Target, a bacterial type I restriction enzyme R protein N-terminal domain-containing protein (possibly a single domain of it): MLQRLEATLEGIVRDLVGRILLESIVENALNKRGINFERESEYTSLPGVVYNFRADFVIPDSNNTLAFIEVRKSSSRHASLYAKDKMFSAINWKGYNSNLLGVLVVDGEWTGQTLRVMANVFDYVVPIERINDLADTLYAYLYGDRSKLKWLIKFSINPIN

Starting design, a 90-residue minibinder: RILYIFAFPLDDNEVLALVIDKETGDEVEVPVQLDSDPTASNTETFTYDGETYTIEASREIDGNDTTYISKLYDPDGNLIVSMTFTRERR

In silico complex, binder last:
């Protein structure tokens, strides 16, 4: 019992520290590349079709958003549960503003199947180790040649009266 | 009653329709198979709050682009919501 309790507490602390570190790594990469952004704590909401939740990052800001970033570490939960929640969020935001670029930054234990499913909704699914390559791509998109993007997944939701 | 539909591509021939009642937050998950014939559509029905609704799923091919289409119909057969999803691959 004591060994199991210590392992559980260690897992919780490790996940919290890992999440904070992962978000800090993303922030540093954006800052290093000179990309303006707002973190979740720095704005009120990102409009969506159903809900106006906040993404972890919006770029360049929440008033004129061109891209959003969600950051996730798989710690011990089924990847399908995380995938469903993140796919809904991306569709919710992109359905309201079809020109949003959606990015998912991942670390930890993810199956290739789950990542492939996520890539049907997010424009980029990027391991944290490639965050600087992502920042270069975002910079070129924001301040340069948008033709360097491979694609932009668009959603259109058309309610009828 | 305000219903929305979100279609999740599960694979080349299947979408998962997530129908949401915006007023209550209730959700219904409806898997819908896509026909291998790109000119065809498939329908599925579901019951919500005692009423029967219909989802129609299809796709349109235009060169290298495929657009997936999901439509939600009310019990009287009126189209309520349409969602499309297009991915251009390079």
């Amino acid at each position: 019992m004591l060994q199991r309790l210590e392992a559980t507490l260690e897992g919780i602390v490790r996940d919290l520290v890992g999440r904070i570190l992962l978000e800090s790594i993303v922030e540093n990469a954006l800052n290093k590349r000179g990309i303006n952004f707002e973190r979740e704590s720095e704005y009120t909401s990102l409009p969506g079709v159903v809900y106006n939740f906040r993404a972890d990052f919006v770029i360049p800001d929440s008033n004129n958003t061109l891209a959003f970033i969600e950051v996730r570490k798989s710690s011990s939960r089924h990847a399908s549960l995380y995938a469903k929640d993140k796919m809904f969020s991306a569709i919710n935001w992109k359905g309201y503003n079809s020109n949003l670029l959606g990015v998912l930054v991942v670390d930890g234990e993810w199956t290739g199947q789950t990542l492939r499913v996520m890539a049907n909704v997010f424009d980029y699914v990027v391991p944290i180790e490639r965050i600087n390559d992502l920042a270069d791509t975002l910079y070129a998109y924001l301040y340069g040649d948008r033709s360097k993007l491979k694609w932009l997944i668009k959603f259109s939701i058309n309610p009828i009266n | 009653r305000i219903l929305y539909i979100f279609a999740f591509p599960l694979d080349d021939n299947e979408v998962l329709a997530l129908v949401i009642d915006k007023e209550t937050g209730d959700e219904v998950e409806v898997p819908v198979q896509l026909d291998s014939d790109p000119t065809a559509s498939n329908t599925e029905t579901f019951t919500y709050d005692g009423e029967t609704y219909t989802i129609e799923a299809s796709r349109e091919i235009d060169g290298n682009d495929t657009t997936y289409i999901s439509k939600l119909y009310d019990p009287d057969g009126n189209l309520i919501v349409s969602m499309t999803f297009t991915r251009e691959r390079r």

The site on the target comprised a strand (K154 to P159), the loops flanking it, a loop around V50, and helical segments around F88 and N120. The binder's seventh strand paired with the target strand through backbone hydrogen bonds, while aromatic side chains from its first strand lay against the helices. All structures and effects reported here came from computational prediction, and none was measured. Each variant was compared with the parent sequence, meaning the best design at that point. Changes always refer to binder residues.

I20M altered a residue in the binder's second strand that rested against target F88. The change was predicted to be damaging, and the model could not place the binder reliably. The branched isoleucine may have supported the aromatic ring better than a more flexible methionine could.

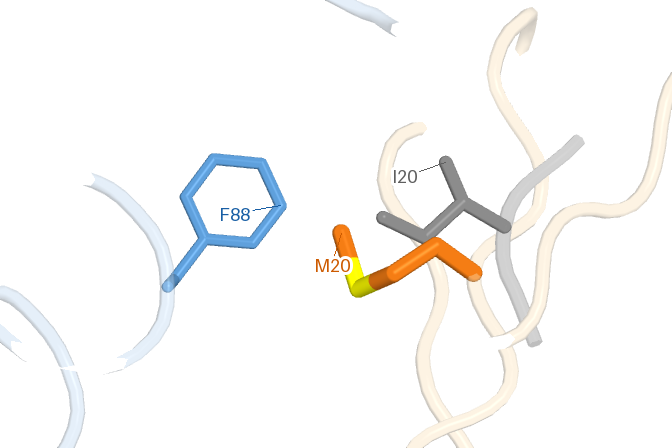
I20M beside target F88, with the old side chain in gray, the new one in orange and target residues in blue. Only one of the repeated predictions is pictured each time, with dashes for its possible hydrogen bonds; the text follows the consensus of the predictions, so the two can differ.

E27R reversed a charge in the third strand, where the glutamate had only grazed target K84. The modelled interface improved greatly, and this variant became the parent sequence. R27 formed a salt bridge with target D85 and lay against F88, while binder F8 gained contacts with target V117 and V121. Arginine probably suited this spot because it offered both a positive charge for the aspartate and a long stem for the ring.

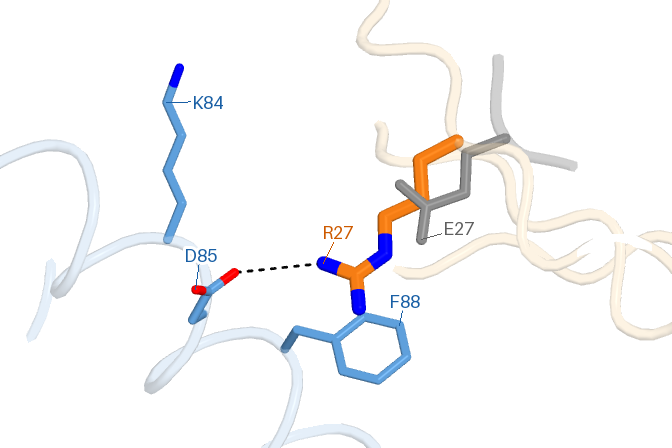
E27R with target K84, D85 and F88.

F8W enlarged a first-strand ring that sat among target M87, I91, V117 and V121. This was expected to hurt severely. W8 kept the other contacts but lost V117, suggesting that the fused rings fitted this hydrophobic patch poorly.

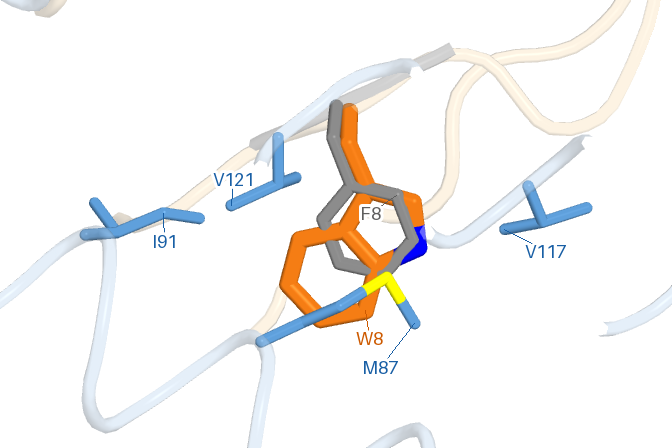
F8W with target M87, I91, V117 and V121.

M83A shortened a side chain of the pairing strand that had packed against target F155 and I157. The modelled interface deteriorated sharply, leaving no dependable binding arrangement. A methyl group probably could not fill the space beside these hydrophobic residues.

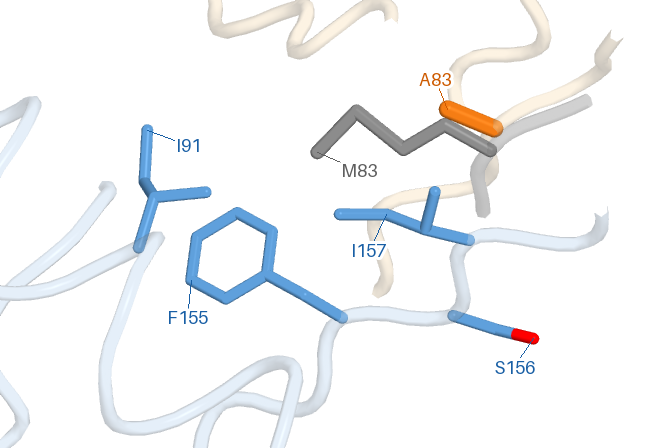
M83A with target I91, F155, S156 and I157.

I80T changed a residue whose backbone was hydrogen bonded to that of target I160. It was predicted to be tolerated, and the parent sequence was retained. T80 made the same bond, as expected of an interaction that does not involve the side chain.

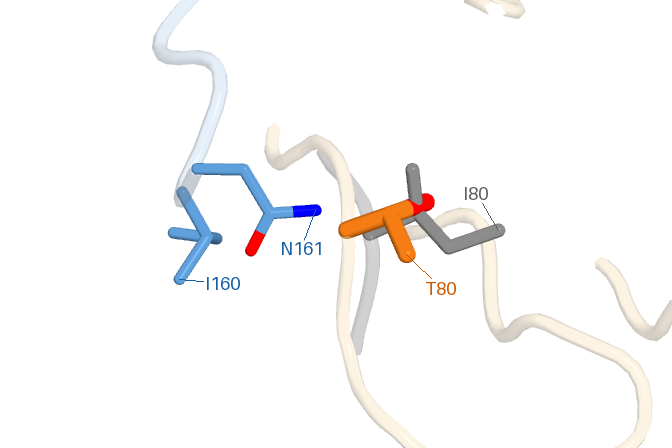
I80T with target I160 and N161.

R87F replaced an arginine in the pairing strand that hydrogen bonded to target N120 and leaned on W151. The change was predicted to be highly damaging, and the binder's position became uncertain. A phenyl ring cannot donate a hydrogen bond, so the lost link to N120 was a likely cause.

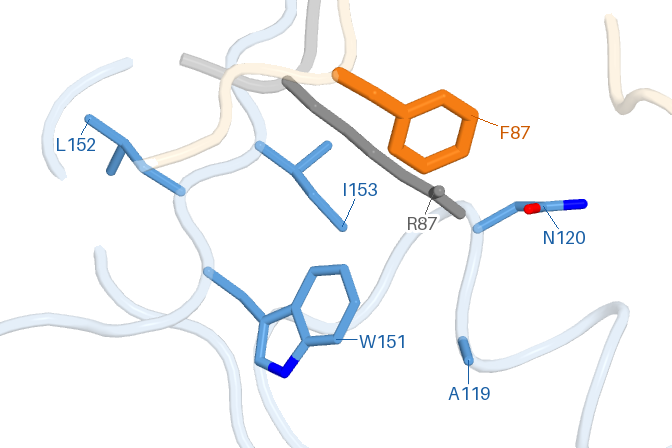
R87F with target A119, N120, W151, L152 and I153.

V81Y put a large ring where valine had nestled against target N158 and P159. It was expected to hurt badly, and no trustworthy complex emerged. Tyrosine may have been too bulky to let the paired strands stay close.

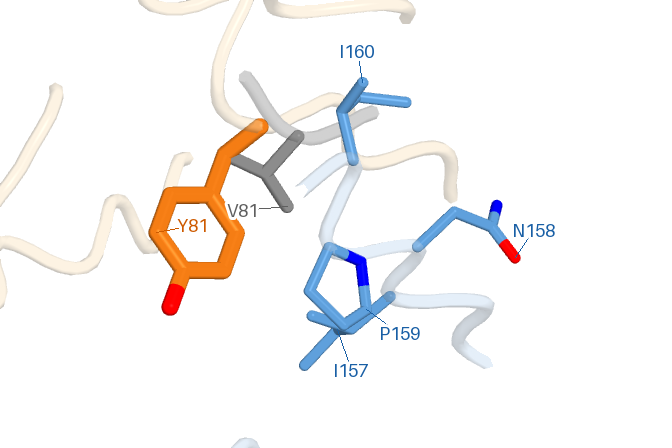
V81Y with target I157, N158, P159 and I160.

P9Q replaced a first-strand proline that touched target N120 and hydrogen bonded to it through the backbone. The modelled interface improved, and the change joined E27R in the parent sequence. Q9 made the same contacts, so these did not explain the gain. Removing proline's backbone constraint may have let the strand settle more favorably.

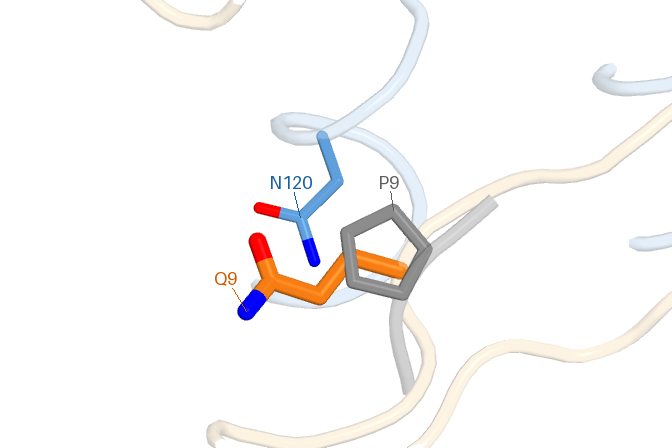
P9Q with target N120.

F6Y added a hydroxyl to a first-strand ring surrounded by target V49, V50, F88, I91, N92 and I157. The predicted effect was neutral, and the change was not kept. Y6 preserved the packing and added hydrogen bonds to N92 and the V50 backbone. These may only have repaid the cost of taking the hydroxyl out of water.

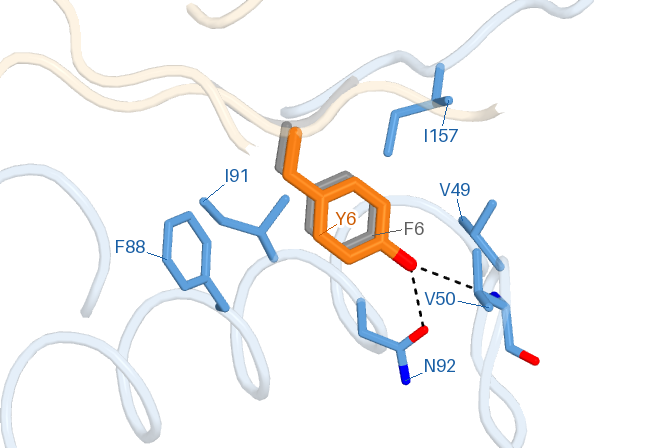
F6Y with target V49, V50, F88, I91, N92 and I157.

E88N removed a charge at the end of the pairing strand, where the glutamate had brushed target K150 and W151. The modelled interface neither improved nor deteriorated appreciably, so the parent sequence stood. N88 settled against W151, but this peripheral contact apparently added little.

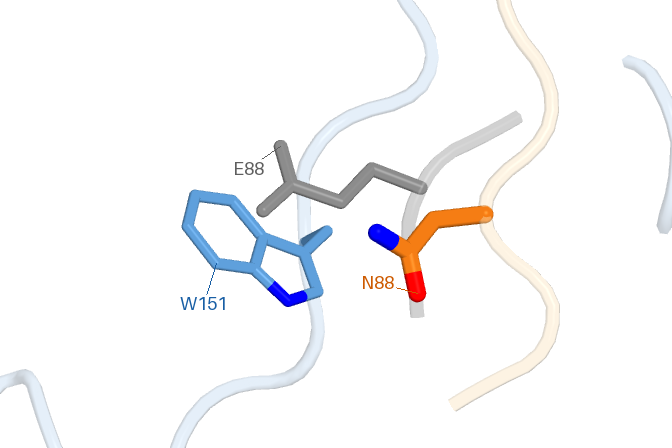
E88N with target W151.

R90H changed the binder's C-terminal residue, which shared a backbone hydrogen bond with target K150. It was predicted to be tolerated but was not carried forward. H90 kept that bond and gained contact with target W151, while binder M83 lost contact with target F155. The gain and loss may have offset each other.

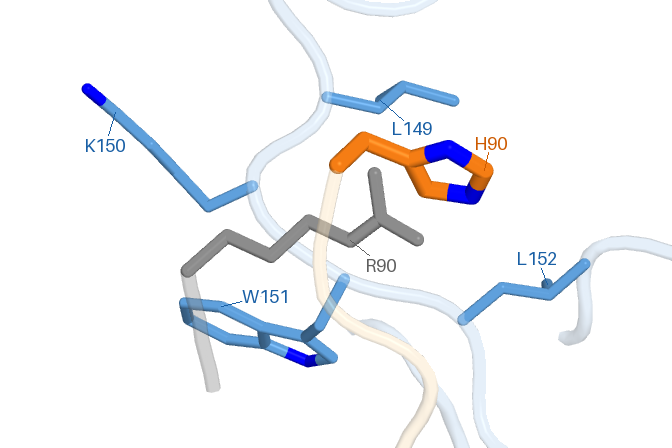
R90H with target L149, K150, W151 and L152, the old binder being overlaid on the new pose.

L16T altered a second-strand leucine that had only marginal contact with target K84. The modelled interface deteriorated markedly. T16 had no consistent partner on the target, binder F8 lost target V117 and V121, and binder K22 lost target V50. The leucine therefore seemed to act indirectly, perhaps by holding neighboring side chains in position.

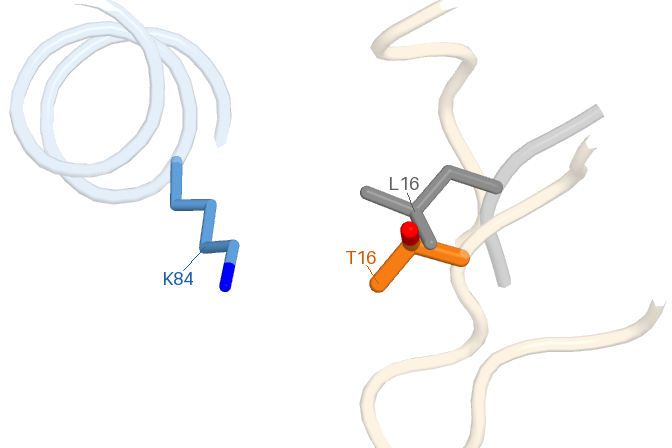
L16T with target K84.

S82I changed a pairing-strand residue whose backbone was bonded to that of target N158. It was expected neither to help nor to hurt, and was set aside. I82 retained the bond and reached target I160, and binder R27 gained a hydrogen bond to target Y51. As the additions brought no clear benefit, the backbone pairing was probably this position's main contribution.

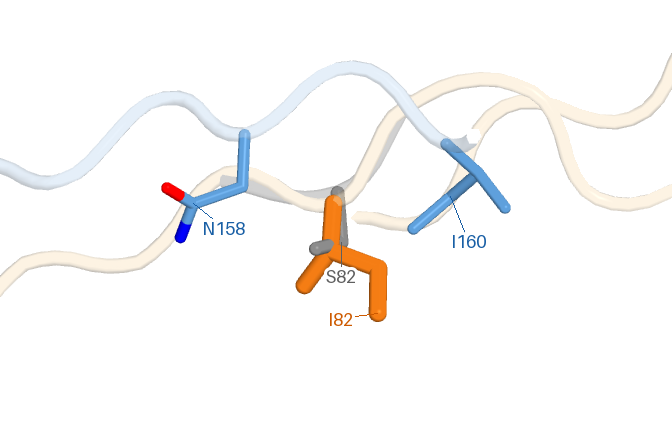
S82I with target N158 and I160.

T84R introduced a long, charged side chain at a residue paired through its backbone with target S156. The change was predicted to be tolerated, and the parent sequence stayed as it was. R84 kept the pairing and made no new contact, probably because it pointed away from the packed face.

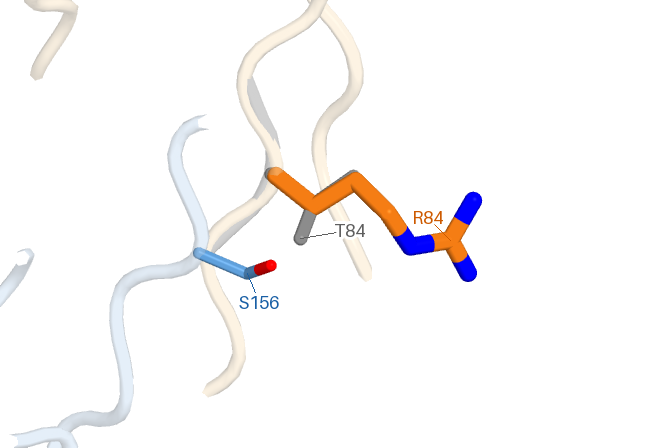
T84R with target S156.

A7M enlarged a first-strand alanine lying just within reach of target I91 and F155. This was predicted to be very damaging. M7 still only skimmed I91, while binder F6 lost target V49 and binder F8 lost target V117 and V121. The added bulk may have displaced the strand that carried both rings.

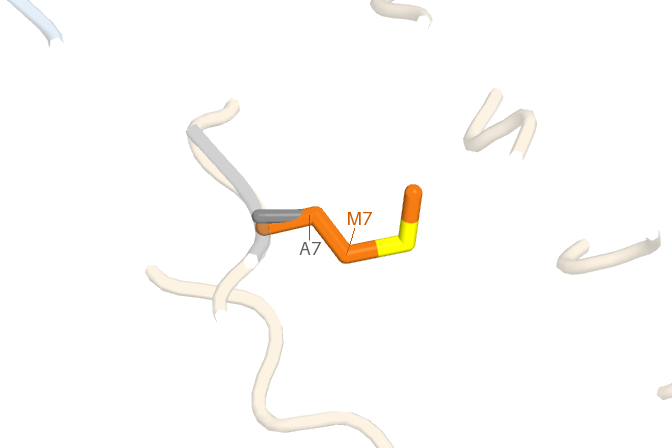
A7M, with no target residue near enough to be drawn.

F8Y added a hydroxyl to the ring lying against target M87, I91, V117 and V121. The change was predicted to be advantageous and entered the parent sequence. Y8 touched the same residues and showed no new hydrogen bond, leaving the gain unexplained by contacts. Unlike tryptophan, it retained V117, consistent with a patch that suited a single six-membered ring.

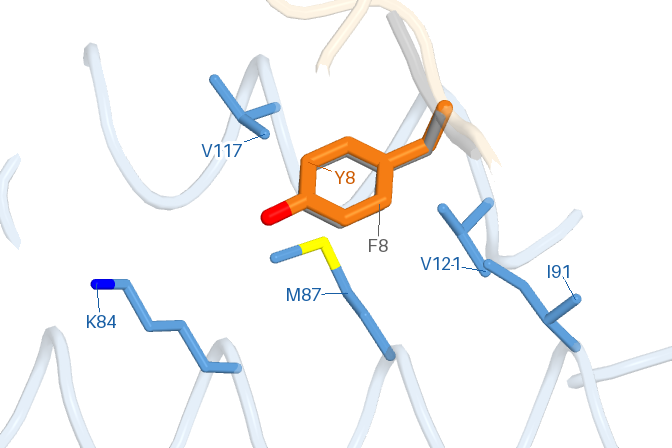
F8Y with target K84, M87, I91, V117 and V121.

The best design overall was F8Y+P9Q+E27R: RILYIFAYQLDDNEVLALVIDKETGDRVEVPVQLDSDPTASNTETFTYDGETYTIEASREIDGNDTTYISKLYDPDGNLIVSMTFTRERR

Its interface was modelled with confidence and was greatly improved over that of the starting design. Binder R27 still lay against target F88, although its salt bridge with D85 was no longer evident, so charge pairing may not have been its whole contribution.

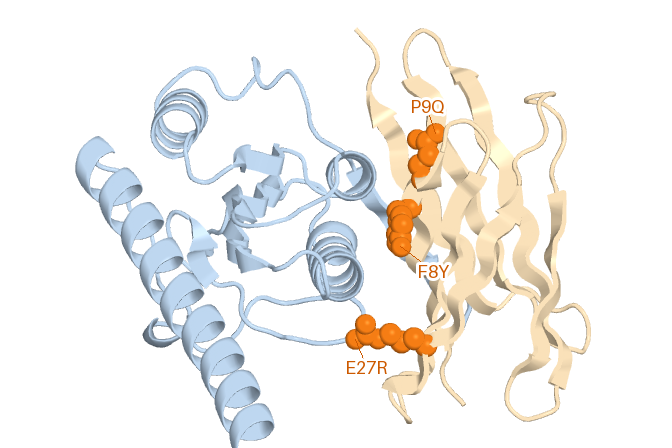
The final complex, with the target in pale blue, the binder in pale orange and the side chains that differ from the start as orange spheres.

Overall, the predictions favored a binder that paired its backbone with the target from K154 to I160 and covered the adjoining hydrophobic surface. Along the pairing strand, they favored a compact valine at binder position 81 against target P159, a long hydrophobic side chain at 83 against target F155 and I157, and arginine at 87 to hydrogen bond with target N120. Binder positions 80, 82, 84, 88 and 90 each accepted a quite different side chain without benefit.

Against the helices, the predictions favored phenylalanine or tyrosine at binder position 6, tyrosine at 8, and glutamine over proline at 9. Target F88 was best served by isoleucine at binder position 20 and arginine at 27, while binder E29, which was never varied, formed a salt bridge with target K84. Alanine at binder position 7 and leucine at 16 were worth keeping despite little direct contact. The changes to avoid were added bulk (A7M, F8W, V81Y), loss of hydrophobic shape or volume (L16T, I20M, M83A), and removal of the hydrogen-bonding side chain at 87 (R87F).